The starting design is an antibody Fv modelled against Paim-1, an alpha-amylase inhibitor from Streptomyces olivaceoviridis. Its heavy chain (HC) and light chain (LC) close around one target loop and reach onto the neighbouring strands.

Target sequence: ASEPAPACVVMYESWRYTTAANNCADTVSVSVAYQDGATGPCATLPPGAVTTVGEGYLGEHGHPDHLALCPSS

Starting design: VH: QVQLVQSGAEVKKPGASVKVSCKAFGYTNDDVGIHWVRQAPGQGLEWVGWIIIGSGDTNYAQKFQGRVTMTRDTSISTAYMELSRLRSDDTAVYYCARESDVGLFLGIWGQGTMVTVSS VL: DIQMTQSPSSVSASVGDRVTIACRASESISNILNWYQQRPGKAPQLLIYAASILQSGVPSRFSGSGSGTDFTLTINSLQPEDFATYYCQQGYTEGATFGGGTKLEIK

Backbone model:
Amino acid sequence: ASEPAPACVVMYESWRYTTAANNCADTVSVSVAYQDGATGPCATLPPGAVTTVGEGYLGEHGHPDHLALCPSS
Amino acid sequence: QVQLVQSGAEVKKPGASVKVSCKAFGYTNDDVGIHWVRQAPGQGLEWVGWIIIGSGDTNYAQKFQGRVTMTRDTSISTAYMELSRLRSDDTAVYYCARESDVGLFLGIWGQGTMVTVSS
Amino acid sequence: DIQMTQSPSSVSASVGDRVTIACRASESISNILNWYQQRPGKAPQLLIYAASILQSGVPSRFSGSGSGTDFTLTINSLQPEDFATYYCQQGYTEGATFGGGTKLEIK
């Protein structure tokens, strides 16, 4: 299992989007892990970035569970 | 820089319909919603519904089901809201507002369109 | 539909004061709660999204907090330009439900 993202990377879930905000000092690469066991694609977030990382809870995989570290590239 | 420009003020009689336009200028993501929000004089903001310009998918507040129709023209990046069977309590400023590219909030608002319904 | 309840409906305050405005959702909206400022005759403008994130260009005297159902907007050291009406809005569900607003008036 991949490591959880640092607490300074915050996940926001809504009906259509799952969004990540990188409040860390460093660039972080994360993917969303859904409660059904699916994972979204890896996204690389510079410090201060706010970006979508997957579908929201009405999407194919339902509610996200957490953000996990992923290899960039 | 995205801007939303709305059509001009309208004066209508009870029972008529009104169609308000909202044209997007600048780069835009067609997968986000254009929301319509109204404000009666001296009152708060009331959500009417949204349309996604790319898909044409719509969602209307229950209060407006059966009276509101939202459409779009993708070739000119314009959303429309039509409200039928107007009554005096439909008098309000009608705003369009665009979701941010990450969802979450309504980041860009049109200037508003005053619709007055009076005998 | 989710109901959003704001309190107070109005507040009278002086320049330099600290003001706190509350917003309550009828069911959990996680942290997807936004705050807008509306000056008379103008469209609303986003201040804070996702409960606590300041929109670009918003002064640091504005802050937001909360999650679940209970949220607050705080304005530290009120300035003359802050006298306006403030609205909360949930973005968690498909509908964008607004609170009833809080009018902030100069004392």

All structures and outcomes here come from a structural model, so they are plausible predictions that no experiment has checked. Numbering is sequential along each chain. Binder residues are marked HC or LC, and unmarked residues belong to the target.

In the target loop, Trp15 lies against HC Trp50 and LC Glu94, while Arg16 meets HC Asp31, HC Ile52 and HC Glu99. LC Tyr92 hydrogen-bonds to the loop's backbone. On the strands, the first two LC loops surround Tyr12, and the third HC loop covers Thr19 and Val50 through Thr52. Each mutant is compared with the parent, the best design so far, and its swaps carry forward only if it becomes the new parent.

HC Asp31 makes a backbone hydrogen bond with Arg16, and HC Glu99 forms a salt bridge with it. What do HC D31Y and HC E99N do together?

Result: Computed binding goes down sharply, and the model cannot place the binder reliably. Leaving Arg16 without a salt-bridge partner is a plausible cause, though the swaps are not separated.

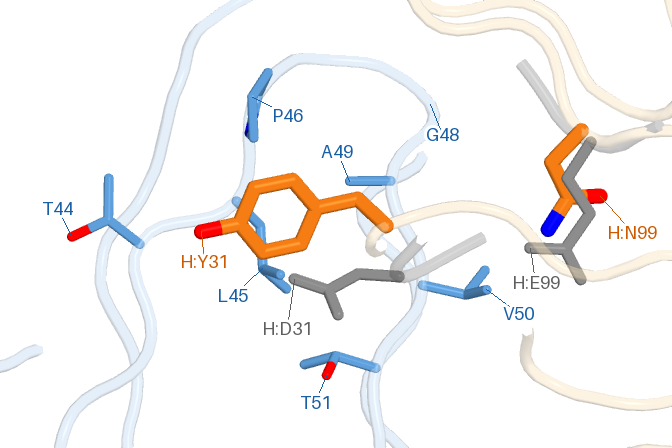
HC D31Y and HC E99N, with the parent overlaid on the mutant's pose, show old side chains in gray, new ones in orange, and target residues including Thr44, Pro46 and Val50 in blue. In every panel, a dashed line is a polar contact in that particular model; only those that persist from model to model count as bonds in the text.

What if HC D31Y, at that same Arg16 contact, comes with HC V102I, enlarging the valine that touches Thr19, Val50, Thr51 and Thr52?

Result: The mutant ranks about the same. HC Tyr31 keeps the backbone bond and adds one to Tyr17, while HC Ile102 loses Thr52. The tyrosine appears tolerable, which points to HC E99N as the likelier cause of the previous drop.

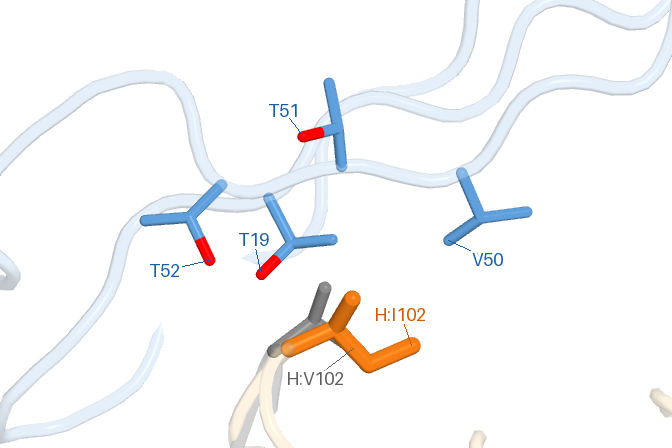
HC V102I is shown with Thr19, Val50, Thr51 and Thr52.

LC Ile53 rests against Tyr12, and LC Glu94 against Trp15 and Leu58. How do LC I53W and LC E94V fare?

Result: The predicted effect is negative. LC Trp53 hydrogen-bonds to Tyr12 and reaches Ala21 and Asn23, while LC Val94 loses Leu58. Either the bulky ring or the branched valine may fit poorly, despite the added contacts.

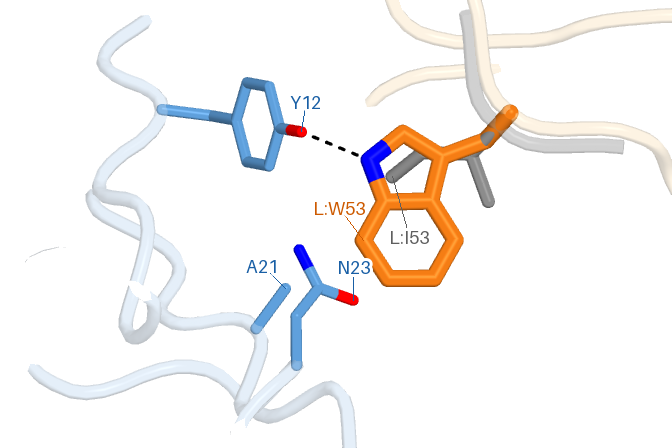
LC I53W is shown with Tyr12, Ala21 and Asn23.

HC V102T puts a hydroxyl on the residue covering Thr19 and Val50 through Thr52, and LC E94P replaces the glutamate beside Trp15 and Leu58. Which way does the ranking go?

Result: This mutant ranks slightly better and becomes the parent. HC Thr102 keeps Thr19 and Thr51, and LC Pro94 keeps Trp15. LC Gly91 and LC Tyr92 gain backbone bonds to Ser14 as LC Thr93 loses its bond to Trp15. Proline may help set the loop's shape.

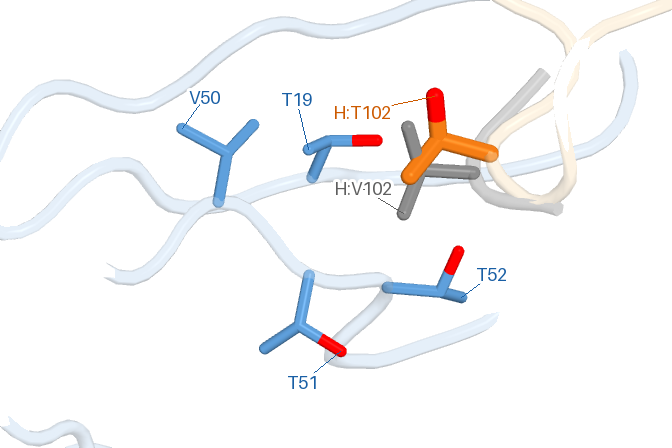
HC V102T appears beside Thr19, Val50, Thr51 and Thr52.

LC Gly91 now bonds to Ser14, LC Thr93 grazes Trp15 and Tyr57, and LC Ile29 and LC Gly95 have no lasting contact. What follows from LC I29V, G91N, T93S and G95S?

Result: Computed binding holds level. LC Asn91 loses the Ser14 bond and some packing slips elsewhere, while HC Thr102 gains Val50. The contacts do not explain why this costs so little.

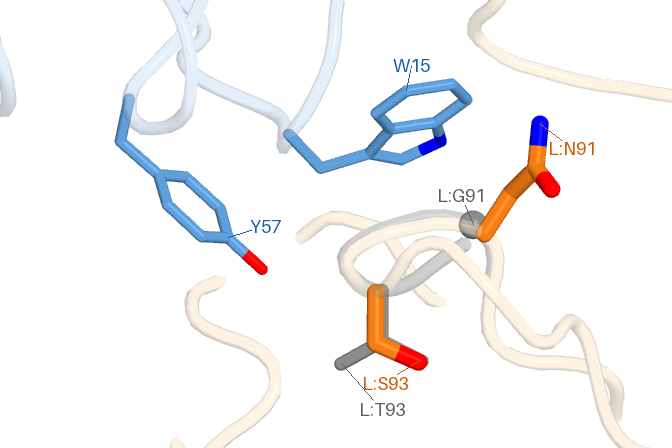
LC G91N and LC T93S are drawn with Trp15 and Tyr57.

HC Thr102 touches Thr19 and Thr51, and LC Pro94 touches Trp15. What happens with HC T102I and LC P94E?

Result: The calculation has no clear preference. Contacts with Val50 and Leu58 return, along with backbone bonds to Thr19 and Trp15, but the Ser14 bonds disappear. The trade seems roughly even.

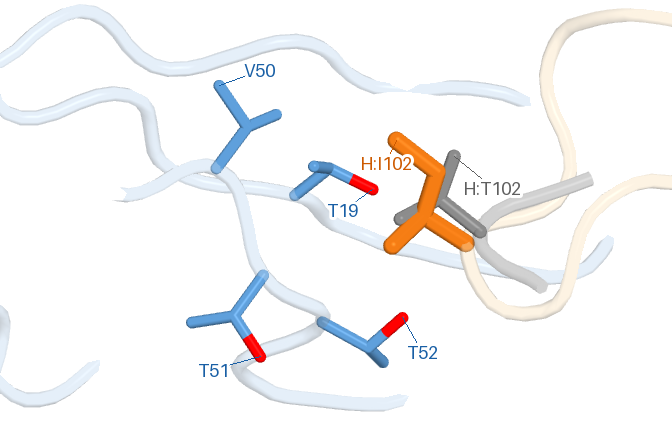
HC T102I is shown with Thr19, Val50, Thr51 and Thr52.

HC Gly33 makes no consistent contact, and LC Thr93 only brushes Trp15 and Tyr57. How do HC G33L and LC T93S rank?

Result: Computed binding goes up slightly, and both swaps enter the parent. HC Leu33 lies against Trp15 and Arg16, and LC Ser93 makes a backbone bond to Trp15, although the Ser14 bonds are lost. Leucine probably fills space beside the indole ring and the arginine's hydrocarbon stem, but either swap could contribute.

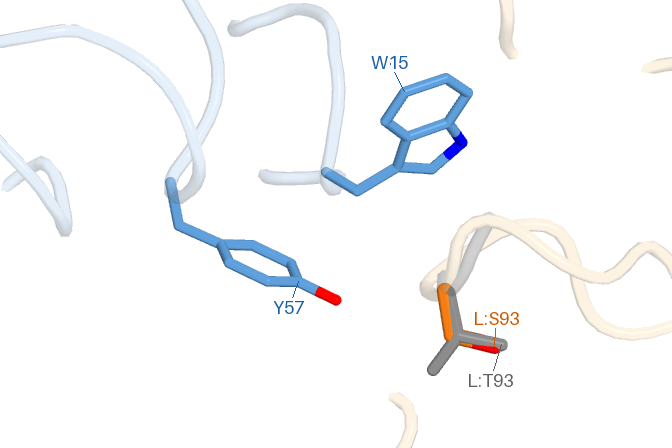
LC T93S appears with Trp15 and Tyr57.

HC Asp30 is out of contact, LC Gly91 skims Ser14 and Trp15, and LC Ser93 and LC Pro94 engage Trp15. What do HC D30T and LC G91F, S93T and P94E change?

Result: The predicted effect is neutral. LC Thr93 keeps the Trp15 bond and LC Glu94 adds Leu58. LC Phe91 hardly reaches Ser14, so its ring seems to offer little.

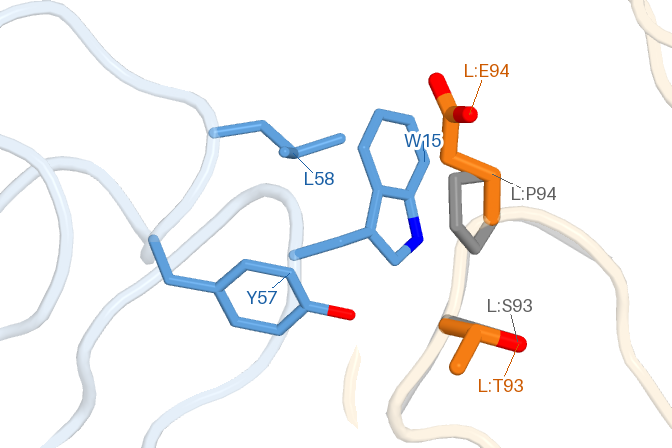
LC P94E and LC S93T are shown with Trp15, Tyr57 and Leu58.

HC L33W enlarges the residue against Trp15 and Arg16, while LC I32R puts a charge on the one against Tyr12 and Glu13. What is the outcome?

Result: The pair is strongly disfavored by the calculation. HC Trp33 keeps the leucine's partners, and LC Arg32 hydrogen-bonds to Thr19 and the backbone of Tyr12, Glu13 and Tyr17. However, HC Asp31 lets go of Arg16, and HC Thr102 leaves Thr19 and Thr51. The larger side chains may wedge the interface apart, and burying a charge may cost more than its bonds repay.

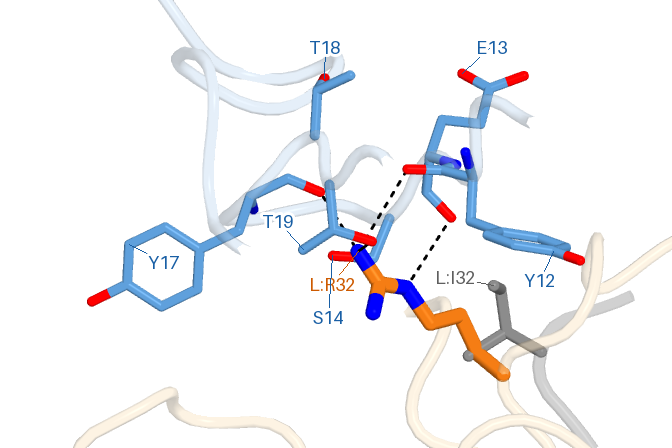
LC I32R is drawn with Tyr12, Glu13, Ser14, Tyr17, Thr18 and Thr19.

HC Ile52 leans on Arg16, HC Thr102 meets Thr19 and Thr51, and LC Ile29 and LC Ala96 lack regular partners. How do HC I52E and T102V fare alongside LC I29V and A96V?

Result: The ranking hardly moves. HC Glu52 forms a salt bridge with Arg16, and HC Val102 bonds to Thr19 through backbone while trading Thr51 for Val50. The new charge pair brings no net gain in this combination.

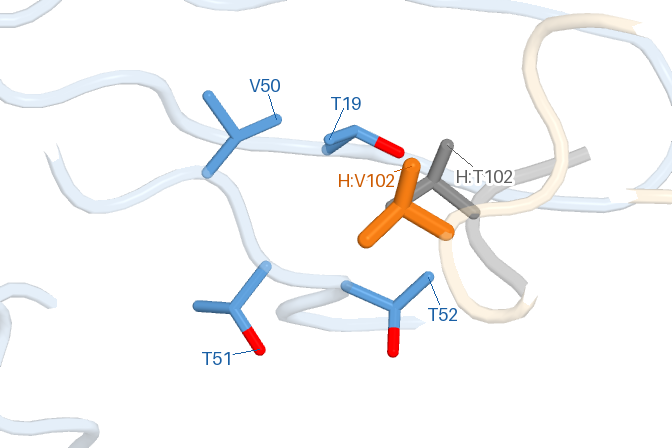
HC T102V is shown with Thr19, Val50, Thr51 and Thr52.

HC Leu33 contacts Trp15 and Arg16, HC Ser100 has no stable contact, LC Gly91 grazes Ser14 and Trp15, and LC Pro94 touches Trp15. What about HC L33G and S100G with LC G91I and P94K?

Result: The mutant ranks worse. LC Lys94 reaches Trp15 and Leu58, but HC Gly33 loses Trp15 and scarcely meets Arg16. Emptying the leucine's space is a likely cost, and the glycines may also loosen their loops.

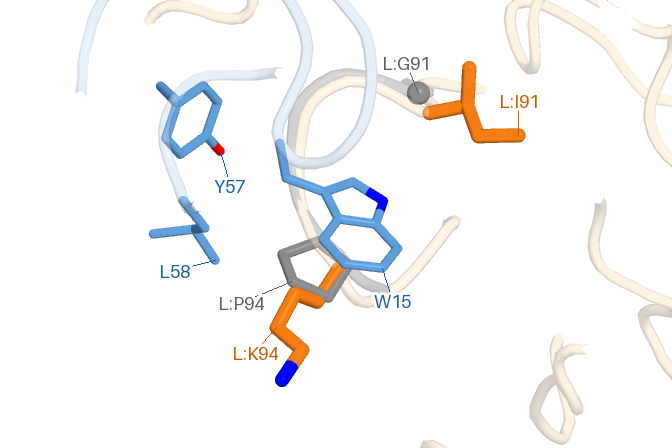
LC P94K and LC G91I appear with Trp15, Tyr57 and Leu58.

Consider HC I52E beside Arg16, LC N31S beside Tyr12, LC G91N at the edge of Ser14 and Trp15, and LC G95P at a noncontacting position. How does this set compare?

Result: Computed binding is essentially unchanged. HC Glu52 again pairs with Arg16 and LC Ser31 stays on Tyr12. LC Ser93 loses its Trp15 bond, perhaps offsetting any gain.

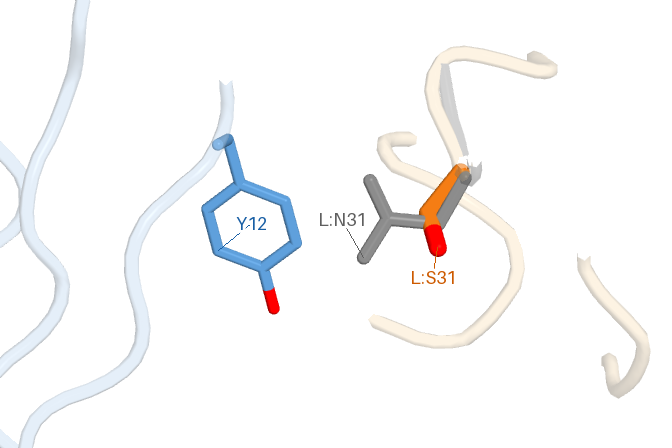
LC N31S is shown with Tyr12.

HC Ile52 touches Arg16, LC Asn31 and LC Ile53 flank Tyr12, and HC Phe105 makes no persistent contact. What comes of HC I52E and F105Y with LC N31A and I53L?

Result: The predicted effect is positive, and this mutant becomes the parent. HC Glu52 joins HC Glu99 in pairing with Arg16, LC Ala31 and LC Leu53 sit against Tyr12, and the backbone bonds to Ser14 return. HC Tyr105 stays out of contact. Because earlier mutants with HC I52E were neutral, the other swaps probably matter, perhaps by giving the Tyr12 ring a better nonpolar seat.

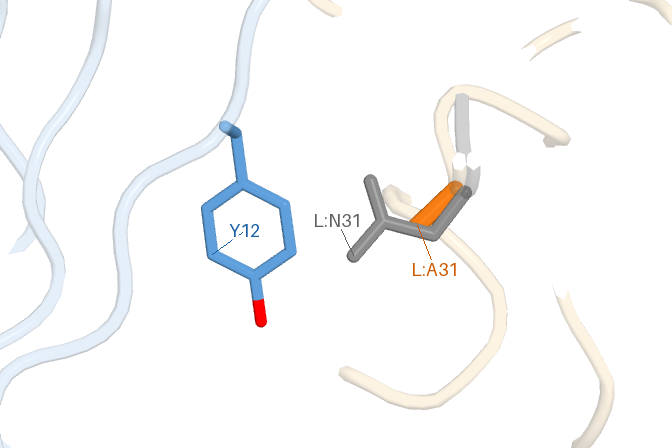
LC N31A is shown with Tyr12.

HC Asn29 has no regular partner, and LC Ser30 just reaches Glu13. What do HC N29S and LC S30K do?

Result: The mutant ranks level with the parent. LC Lys30 forms a salt bridge with Glu13, while HC Asp31 loses its Arg16 bond. These may cancel, or water may compete for the new charge pair.

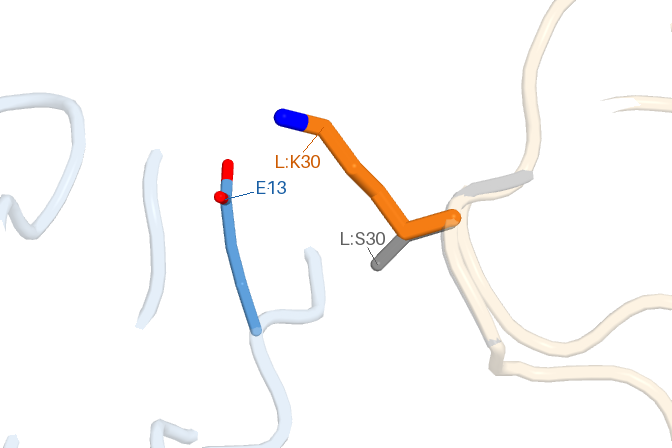
LC S30K is drawn with Glu13.

Framework residue LC Tyr49 brushes Val50. LC Tyr92 lies against Glu13, Ser14 and Tyr57, with backbone bonds to Ser14, Trp15 and Tyr57. How do LC Y49L and Y92V fare?

Result: Computed binding goes down. LC Val92 keeps the backbone bonds but loses the ring's packing, and LC Leu53 slips off Tyr12. LC Leu49 still skims Val50, so the missing ring of LC Tyr92 is the likelier cause.

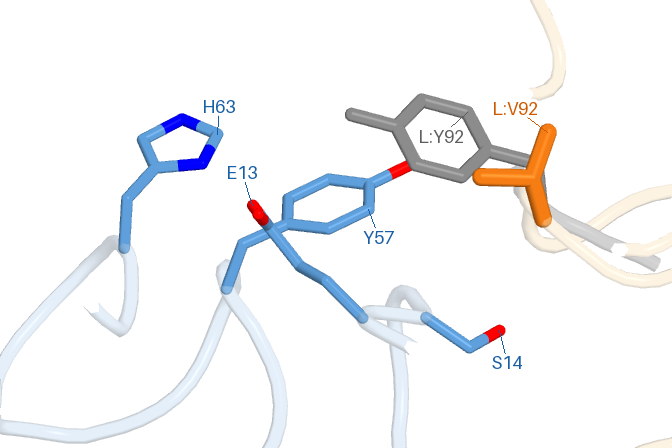
LC Y92V appears with Glu13, Ser14, Tyr57 and His63.

HC Glu99 forms a salt bridge with Arg16, and LC Pro94 rests on Trp15. What is predicted for HC E99W with LC P94F?

Result: There is little net change. HC Trp99 gives up the salt bridge and lies against Tyr17, while LC Phe94 covers Trp15 and Leu58. The new packing may compensate, and Arg16 now has HC Glu52 as a partner, which it lacked in the HC E99N mutant.

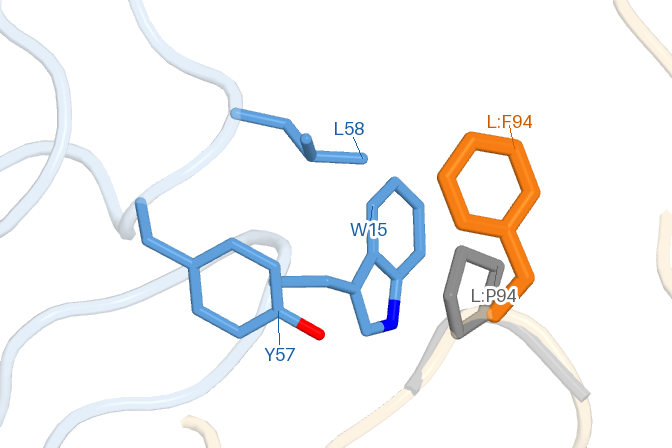
LC P94F is shown with Trp15, Tyr57 and Leu58.

HC Asp31 bonds to Arg16, and HC Thr102 touches Thr19 and Thr51. Where do HC D31Q and T102H rank?

Result: They rank about even with the parent. HC Gln31 keeps the bond, as suits a backbone contact. HC His102 adds Val50 and a backbone bond to Thr19, possibly balancing the loss of the LC bonds to Ser14.

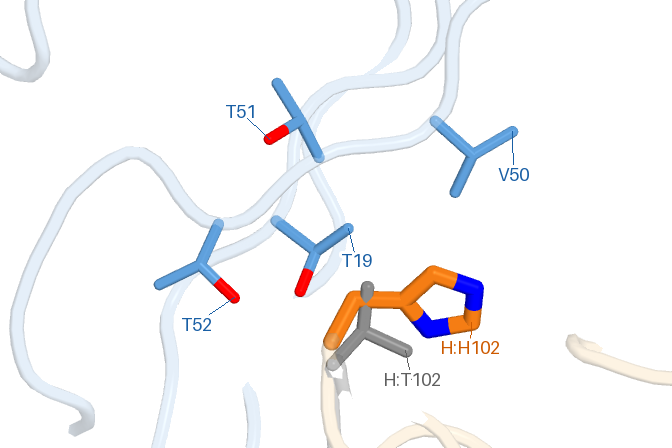
HC T102H is drawn with Thr19, Val50, Thr51 and Thr52.

Neither HC Thr28 nor HC Asn29 consistently touches the target. What is the effect of HC T28I and N29S?

Result: The predicted effect is negligible, probably because both positions remain out of contact. Nearby, HC Asp31 gains a hydrogen bond to Tyr17.

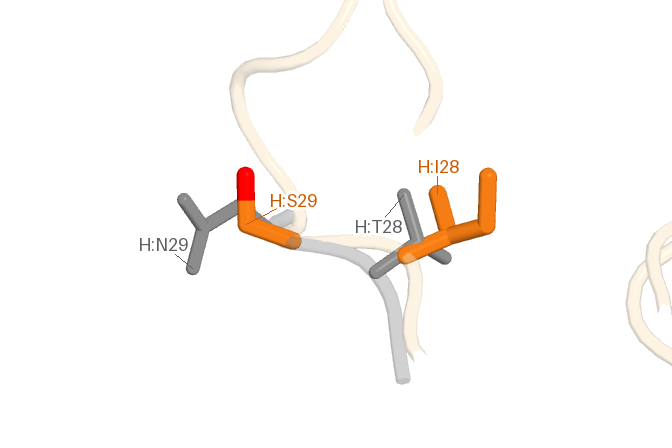
HC T28I and HC N29S are shown with no target residue near enough to draw.

HC Asn29 is out of contact, HC Val32 grazes Arg16, HC Thr102 meets Thr19 and Thr51, and LC Gly91 bonds to Ser14. What happens with HC N29S, V32N and T102V plus LC G91N?

Result: Computed binding stays about the same. HC Asn32 touches Arg16 and hydrogen-bonds to Tyr17, and HC Val102 spans Val50 through Thr52. These gains seem to be offset as HC Asp31 and HC Glu99 lose their bonds to Arg16, HC Leu33 leaves Trp15, and LC Asn91 drops the Ser14 bond.

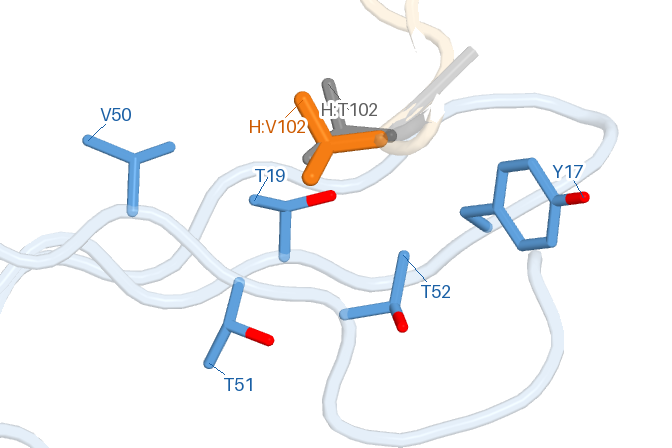
HC T102V appears with Tyr17, Thr19, Val50, Thr51 and Thr52.

The best design overall carries HC G33L, I52E, V102T and F105Y with LC N31A, I53L, T93S and E94P. It ranks far better than the start, and its interface is modelled with confidence.

Final design: VH: QVQLVQSGAEVKKPGASVKVSCKAFGYTNDDVLIHWVRQAPGQGLEWVGWIEIGSGDTNYAQKFQGRVTMTRDTSISTAYMELSRLRSDDTAVYYCARESDTGLYLGIWGQGTMVTVSS VL: DIQMTQSPSSVSASVGDRVTIACRASESISAILNWYQQRPGKAPQLLIYAASLLQSGVPSRFSGSGSGTDFTLTINSLQPEDFATYYCQQGYSPGATFGGGTKLEIK

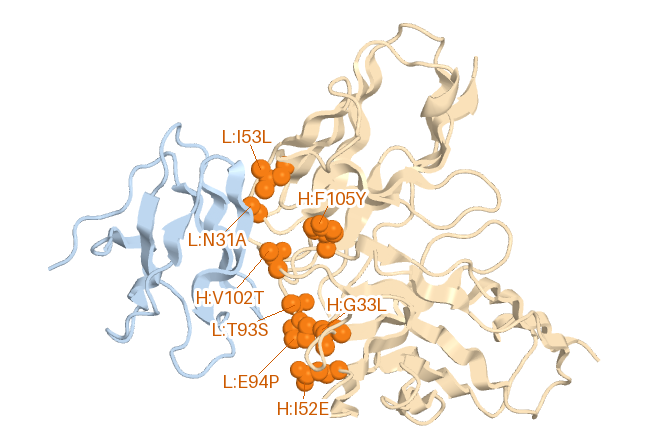
The whole final complex shows the target in pale blue, the binder in pale orange, and side chains that differ from the start as orange spheres.

The predictions favor a binder that encloses Trp15 and Arg16, although the swaps came in groups and individual credit is inferred. Trp15 suits nonpolar neighbours such as HC Trp50, HC Leu33 and LC Pro94, with glutamate or phenylalanine also tolerated at the last of these. Arg16 suits a nearby acid, supplied by HC Glu52 and HC Glu99. The third LC loop provides backbone bonds to Ser14 and Trp15, and the aromatic ring of LC Tyr92 covers Glu13, Ser14 and Tyr57. Around Tyr12, the calculation favors small to medium nonpolar side chains at LC positions 31, 32, 50 and 53. HC position 102, over Thr19, is permissive, accepting threonine, valine, isoleucine or histidine.

The disfavored mutants suggest what to avoid: leaving Arg16 without an acidic partner, returning HC position 33 to glycine, removing the ring of LC Tyr92, or crowding the interface with tryptophan at HC position 33 or LC position 53, or with arginine at LC position 32. An extra hydrogen bond or salt bridge does not reliably raise computed binding, especially when existing contacts give way.